The target was a bacterial NADH-quinone oxidoreductase, possibly represented here by a single domain. The binding site combined helical residues (Arg9, Gly13, Asn14, Lys15, Glu34), strand residues (Ile17, Ala18, Trp19, Leu83) and loop residues (Ile16, Glu61, Arg85).Target sequence: MMIIKDAIRERLGNKIIAWEEKSSRRVYFTVAKEDILEAARLLFKELGLRFAIASGADTTEALEILYHFSYDKNGEFYSVRVLLRDKAHPEIDSLARLFPGAEWIEREIWEMLGIKFKGHPNLKRLLLAEDWPEGNYPLRRESS

Starting binder, a 112-residue nanobody (VHH): EVQLVESGGGLVQAGGSLRLSCVASGIASISYAMAWYRQPPGNERDWVATINDVGTHYADSVKGRFTVSRDNAKNTLYLQMNSLEPEDTATYYCWDQYREIWGQGTLVTVSS

Predicted complex (target, then binder):
């Protein structure tokens, strides 16, 4: 039987910046933004994990995105972390072309944090009113 | 301020060995993901080796000859280079992959 964490470690290798086993069934690992498509393709297309959700946060050092994947066969959960250190012009490749579940959450993250998703098919507002000020991102630290 | 300083470079004959060091200052510990790169004269910077949470990783051109290691107590990354070839001549750079910080480089020259 395939061991998911061994496959991730073997295939991503030197691209893994951090690896945290929170429990026997919950793993967090970090890759550079340039490697997110490769990591997501590995998890979704090759290893058969289901994309559960993504979340964004404005941390002290960077804007953070977490992409949560589930291997439903054994209940294991893998969270891919990316740090975007350029808070003035944060961008990352969109995952929407890999799986449809990314499209709506990437729009939400963009409008709340201002992270541009390159190649997104329809990057426009979901939650914020049409007259909300451009460049005002509610979940940024400098917002009140 | 975090700074990375490489040392241990120099002139060595083919078949020889060198040990490079990279000392970090301004932090309590070096990052879990640290790497060595090299830039041969007139060429682009190439990846050499990485040490991270999952192990050690090497470019095919150095596998079996080079060993990356770390001493967290000394905030130091090492590269042991054995069986050196003239093609290994380059400036070697330490890279903190998490913080995205380069060292200043140390020159290794391998004569035939």
């Amino acid at each position: 039987m395939m061991i998911i964490k061994d496959a991730i470690r073997e295939r991503l290798g030197n691209k893994i910046i951090a690896w945290e086993e929170k429990s026997s069934r919950r793993v967090y690992f970090t890759v550079a933004k340039e490697d997110i498509l490769e990591a997501a393709r590995l998890l979704f297309k090759e290893l058969g994990l289901r994309f559960a959700i993504a979340s964004g946060a404005d941390t002290t050092e960077a804007l953070e995105i977490l992409y949560h994947f589930s291997y439903d066969k054994n209940g294991e959960f893998y969270s891919v972390r990316v740090l975007l250190r350029d808070k003035a012009h944060p961008e990352i490749d969109s995952l929407a072309r890999l799986f449809p579940g990314a499209e709506w959450i990437e729009r939400e993250i963009w409008e709340m944090l201002g992270i541009k998703f390159k190649g997104h098919p329809n990057l426009k507002r979901l939650l914020l009113a049409e007259d909300w000020p451009e460049g005002n991102y509610p979940l940024r630290r400098e917002s009140s | 301020e975090v700074q990375l300083v490489e040392s241990g470079g120099g002139l060595v004959q083919a078949g020889g060995s060198l040990r490079l060091s990279c000392v970090a200052s301004g932090i309590a510990s070096i990052s879990y993901a640290m790497a060595w790169y090299r830039q041969p004269p007139g060429n682009e910077r190439d990846w050499v080796a990485t040490i991270n949470d999952v192990g050690t990783h090497y470019a095919d051109s150095v596998k079996g000859r080079f060993t990356v290691s770390r001493d967290n107590a000394k905030n130091t990354l090492y590269l042991q280079m054995n069986s050196l070839e003239p093609e290994d001549t380059a400036t070697y750079y330490c890279w903190d992959q998490y913080r995205e910080i380069w060292g200043q480089g140390t020159l290794v020259t391998v004569s035939s």

Both chains are numbered sequentially rather than by an antibody scheme. All structures and binding effects were computed, and none was tested experimentally.

In the starting design, which served as the first baseline, the nanobody's CDR2 lay along the target between Arg9 and Trp19. Its framework residue Trp47 and CDR2 residue Thr50 rested against target Asn14, while CDR3 reached target Asn14, Ile17, Leu83 and Arg85.

## Variant 1: Y32W and Y98F

All told, the Y32W/Y98F variant was predicted to bind more weakly than the baseline. Binder Tyr32 (CDR1) had only grazed target Ile17, whereas binder Tyr98 (CDR3) had packed against target Ile17 and Leu83 and hydrogen-bonded through its backbone to Arg85. The variant could not be placed reliably, so the added bulk at 32 could not be distinguished from the lost hydroxyl at 98.

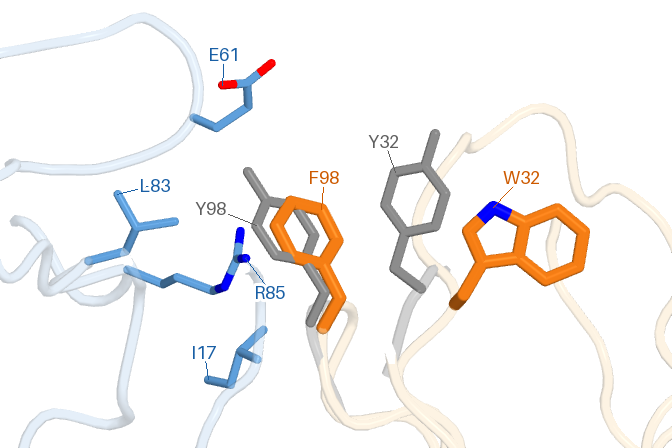
Y98F and Y32W near target Ile17, Glu61, Leu83 and Arg85, with old side chains gray, new ones orange and target residues blue. In every panel, a dashed line is a polar contact in that particular model; a bond that most other predictions lack is treated as absent in the text.

## Variant 2: N52R

Swapping in N52R left the nanobody a much weaker predicted binder. Its Asn52 (CDR2) had hydrogen-bonded to the backbone of target Gly13 and Ile16, and no dependable binding arrangement emerged with arginine. A long, charged side chain probably could not reproduce the close fit of a short amide.

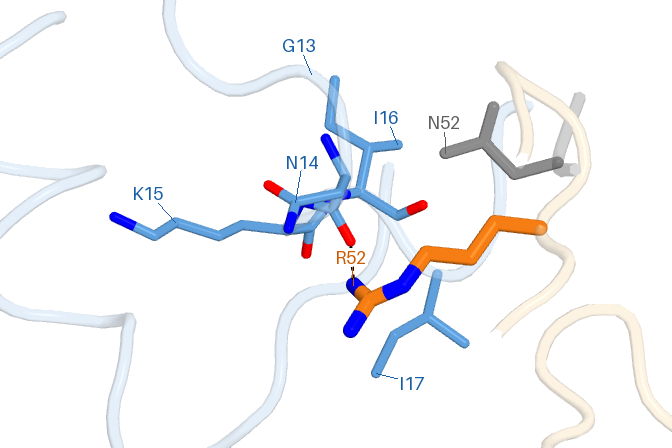
N52R beside target residues Gly13 through Ile17.

## Variant 3: A33D

Introducing A33D gave far looser predicted binding. Binder Ala33 (CDR1) had rested against target Ile17, and the model of the aspartate variant was uncertain. Burying a carboxylate against a hydrocarbon side chain costs hydration, which may explain the loss.

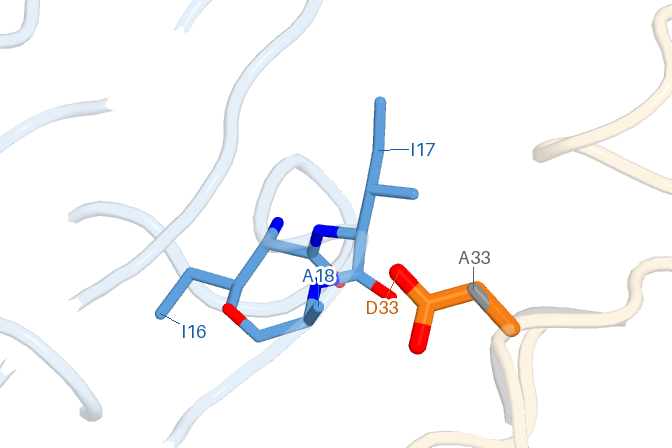
A33D, overlaid on the baseline pose, near target Ile16, Ile17 and Ala18.

## Variant 4: Q97M

Overall, the Q97M variant was predicted to bind much more strongly, and it became the baseline. Binder Gln97 (CDR3) had touched target Ile17 and hydrogen-bonded to the Asn14 backbone. Methionine gave up that bond but packed against both Lys15 and Ile17. In CDR2, binder Val54 also gained contact with target Gly13, and binder His57 gained a hydrogen bond to its backbone. A flexible, nonpolar side chain apparently suited the isoleucine and the hydrocarbon stem of the lysine better than an amide did.

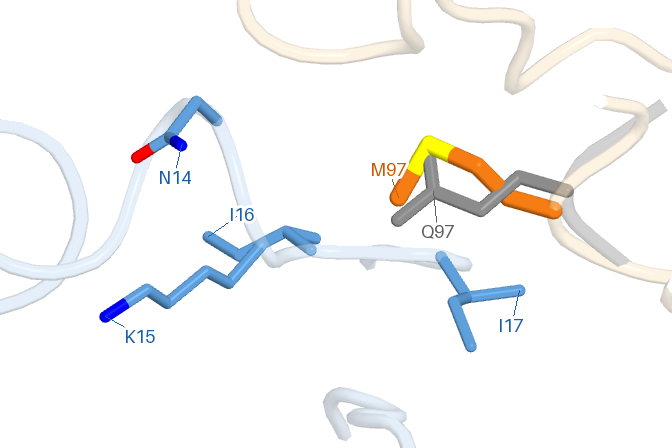
Q97M beside target Asn14, Lys15, Ile16 and Ile17.

## Variant 5: V54W and H57L

Swapping in V54W and H57L made the nanobody a far weaker binder in the model. Its Val54 had nestled among target Arg9, Gly13, Ile16 and Trp19, and its His57 had covered target Gly13 and Asn14. No reliable complex was obtained. Crowding by tryptophan was a plausible cause, although this pair did not isolate it.

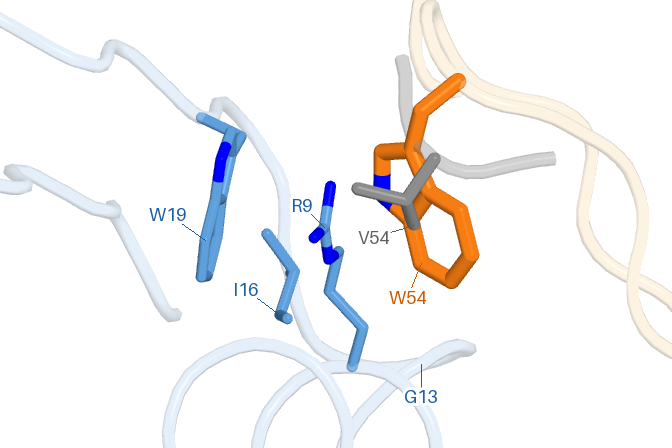
V54W among target Arg9, Gly13, Ile16 and Trp19.

## Variant 6: H57N

With H57N, predicted binding was looser. Binder His57 had packed on target Gly13 and Asn14 and hydrogen-bonded to the Gly13 backbone. Asparagine bonded to the Asn14 backbone instead and touched only that residue. The replacement bond apparently did not make up for the ring's coverage of Gly13.

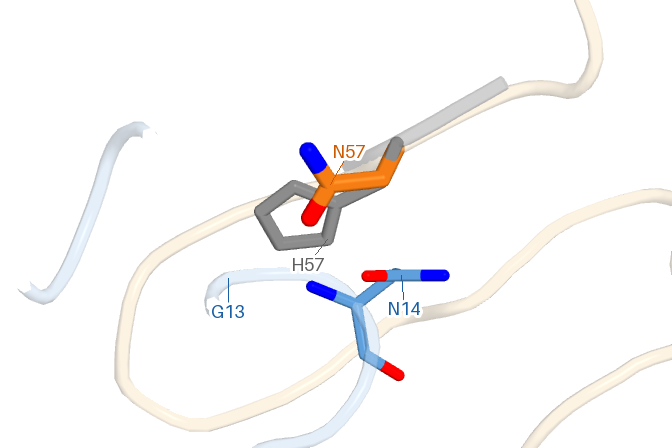
H57N beside target Gly13 and Asn14.

## Variant 7: H57F and E100A

On balance, the H57F/E100A variant was predicted to bind about as well as the baseline and was not carried forward. Phenylalanine kept the packing on target Gly13 and Asn14 without histidine's hydrogen bond, while binder Val54 lost touch with Gly13. Binder Glu100 (CDR3) had only brushed target Arg85, and alanine made no consistent contact. Ring packing may therefore have mattered more than hydrogen bonding at 57, though the two substitutions could have offset each other.

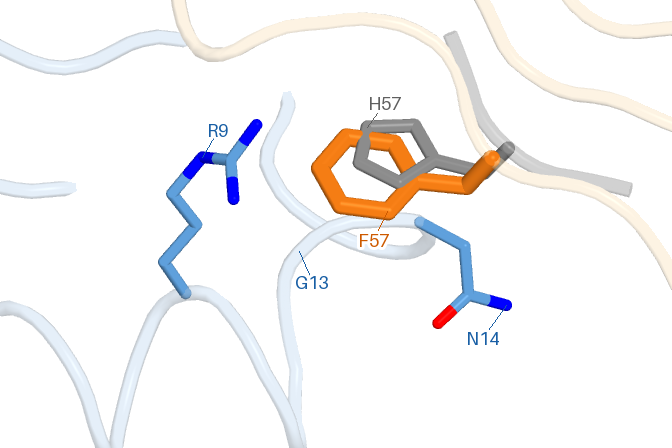
H57F near target Arg9, Gly13 and Asn14.

## Variant 8: N52L

Substituting N52L left a much weaker predicted binder, with no well-defined position on the target. Leucine resembles asparagine in shape but cannot form its side-chain hydrogen bonds. The backbone groups of target Gly13 and Ile16 thus seemed to need a polar partner.

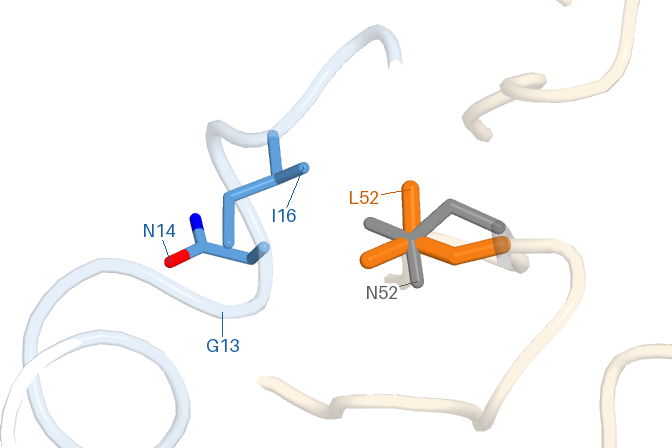
N52L, overlaid on the baseline pose, near target Gly13, Asn14 and Ile16.

## Variant 9: N52L and H57S

Introducing N52L with H57S also loosened predicted binding sharply. The pair removed both the amide that had bonded to target Gly13 and Ile16 and the ring that had covered Gly13 and Asn14, and the complex remained unresolved. Since N52L alone had caused a large loss, little could be learned about serine.

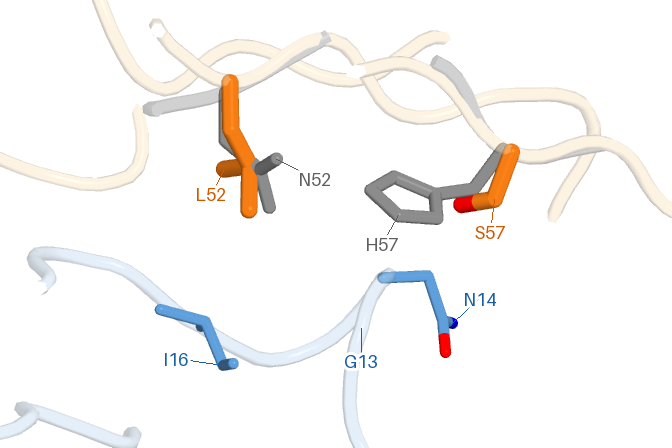
N52L and H57S, overlaid on the baseline pose, near target Gly13, Asn14 and Ile16.

## Variant 10: M97W

All told, the M97W variant was expected to bind much more weakly. Binder Met97 had fitted against target Lys15 and Ile17, but tryptophan yielded no trustworthy pose. Hydrophobicity alone was apparently insufficient, perhaps because the rigid indole could not follow this surface.

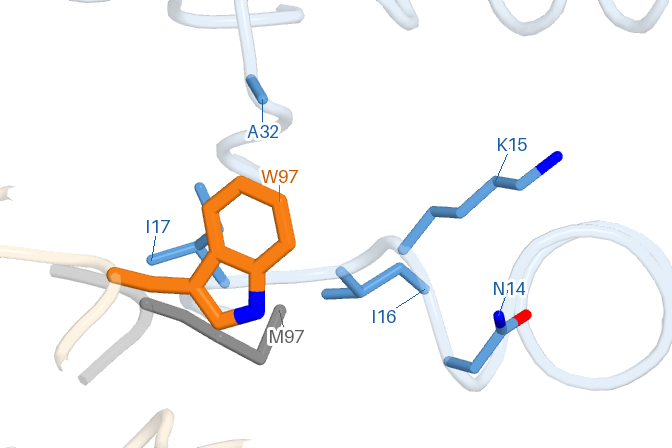
M97W near target Asn14 through Ile17 and Ala32.

## Variant 11: N52Q

Swapping in N52Q produced a far weaker predicted binder that could not be positioned with confidence. Glutamine retains the amide but extends it by one methylene. Together with the arginine and leucine results, this suggested that bonding to the backbone of target Gly13 and Ile16 required both the right polar group and the right reach.

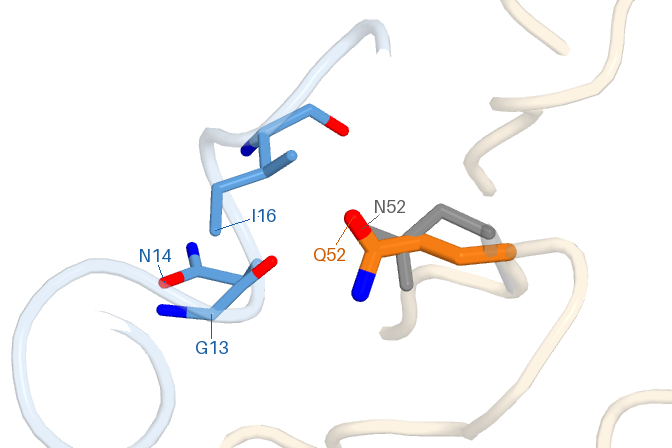
N52Q, overlaid on the baseline pose, near target Gly13, Asn14 and Ile16.

## Variant 12: V54I

Introducing V54I gave tighter predicted binding, and this variant became the baseline. Like valine, isoleucine packed against target Arg9, Gly13 and Trp19, although contact with Ile16 was not seen in this model. The contacts did not explain the gain, but the extra carbon may have filled the space more snugly.

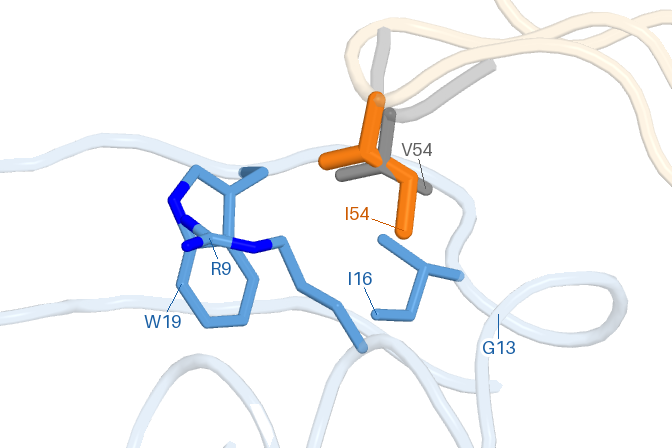
V54I among target Arg9, Gly13, Ile16 and Trp19.

## Variant 13: I54W

Overall, the I54W variant was predicted to bind far more weakly. Binder Ile54 had sat against target Arg9, Gly13 and Trp19, whereas tryptophan again gave no credible complex, this time as the sole substitution. The space probably accommodated a branched aliphatic group but not an indole.

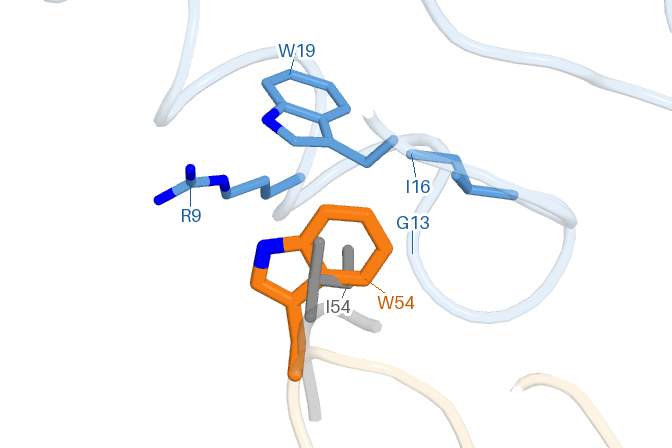
I54W among target Arg9, Gly13, Ile16 and Trp19.

## Variant 14: Y32N and D53Q

Swapping in Y32N and D53Q made the nanobody a stronger predicted binder, and both were carried forward. Neither tyrosine nor asparagine at binder position 32 contacted the target consistently. Binder Gln53 (CDR2) kept the hydrogen bond that aspartate had made to the target Trp19 backbone, while binder Ile54 lost contact with Gly13. A neutral amide may be cheaper to bury than a carboxylate, but the contacts did not account for the gain, and neither substitution was tested alone.

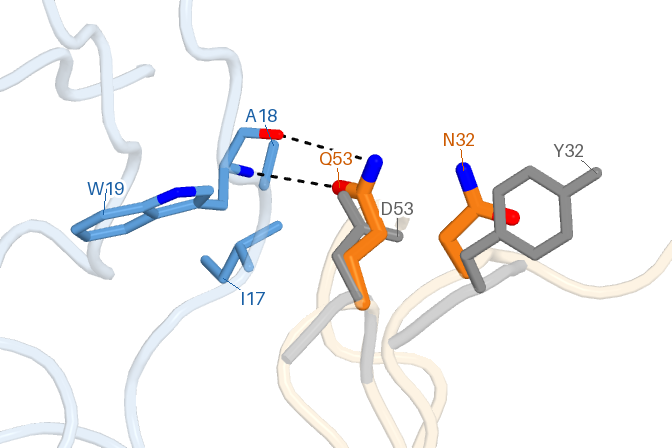
D53Q and Y32N near target Ile17, Ala18 and Trp19.

## Variant 15: I54S and R99A

With I54S and R99A, predicted binding was much looser. In the current baseline, binder Ile54 packed against target Arg9, Ile16 and Trp19. Serine kept only Arg9 among these and added a hydrogen bond to the Gly13 backbone. Binder position 99 (CDR3) had marginal contact with target Arg85 as either arginine or alanine, and a like-charge approach between binder Glu100 and target Glu34 disappeared. Lost nonpolar packing at 54 was the likelier cause, although R99A could have contributed.

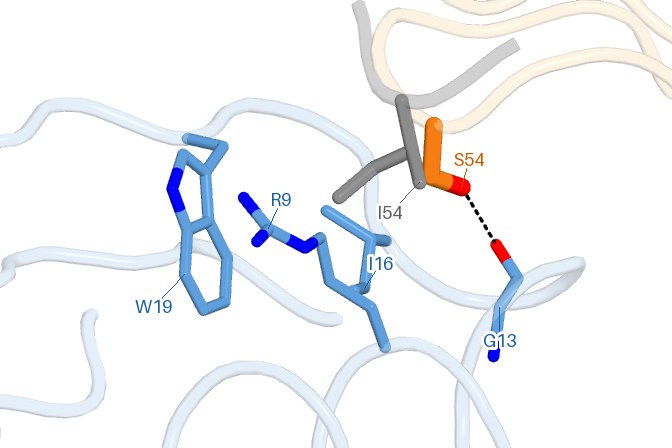
I54S among target Arg9, Gly13, Ile16 and Trp19.

## Final design

The best design was variant 14, which carried Y32N, D53Q, V54I and Q97M. It was predicted to bind far more strongly than the starting nanobody, and its interface was modeled with confidence.

Final sequence: EVQLVESGGGLVQAGGSLRLSCVASGIASISNAMAWYRQPPGNERDWVATINQIGTHYADSVKGRFTVSRDNAKNTLYLQMNSLEPEDTATYYCWDMYREIWGQGTLVTVSS

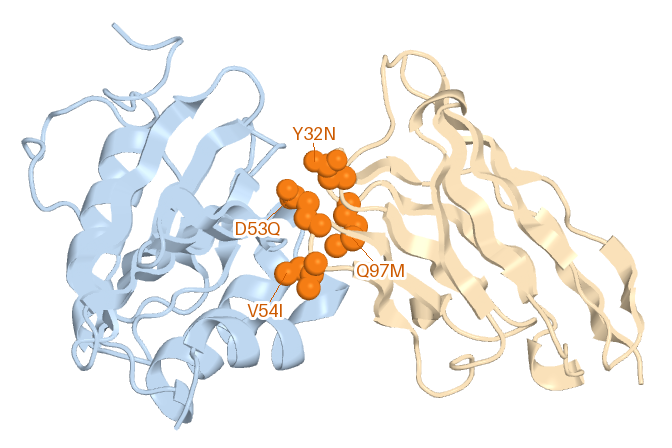
The final complex, with the target pale blue, the binder pale orange and side chains that differ from the start shown as orange spheres.

## What the target favored

The predictions favored a binder that paired the target's exposed backbone with well-sized polar groups and covered the neighboring surface with moderate nonpolar ones. Binder Asn52, bonded to target Gly13 and Ile16, tolerated none of arginine, leucine or glutamine, and binder Gln53 supplied a hydrogen bond to the Trp19 backbone. Methionine was preferred at binder position 97, against target Lys15 and Ile17, and isoleucine at 54, against target Arg9, Ile16 and Trp19. A ring appeared useful at binder position 57, over target Gly13 and Asn14.

The nanobody's Ala33, Trp47, Thr50 and Tyr98 completed the interface, with Tyr98 packing on target Ile17 and Leu83 and hydrogen-bonding to Glu61 and Arg85. Binder Glu100 remained near the like-charged target Glu34, with no isolated test of its effect. The models argued against tryptophan at binder positions 54 and 97, aspartate at 33, and probably any trade of packing for a small polar side chain at 54 or 57.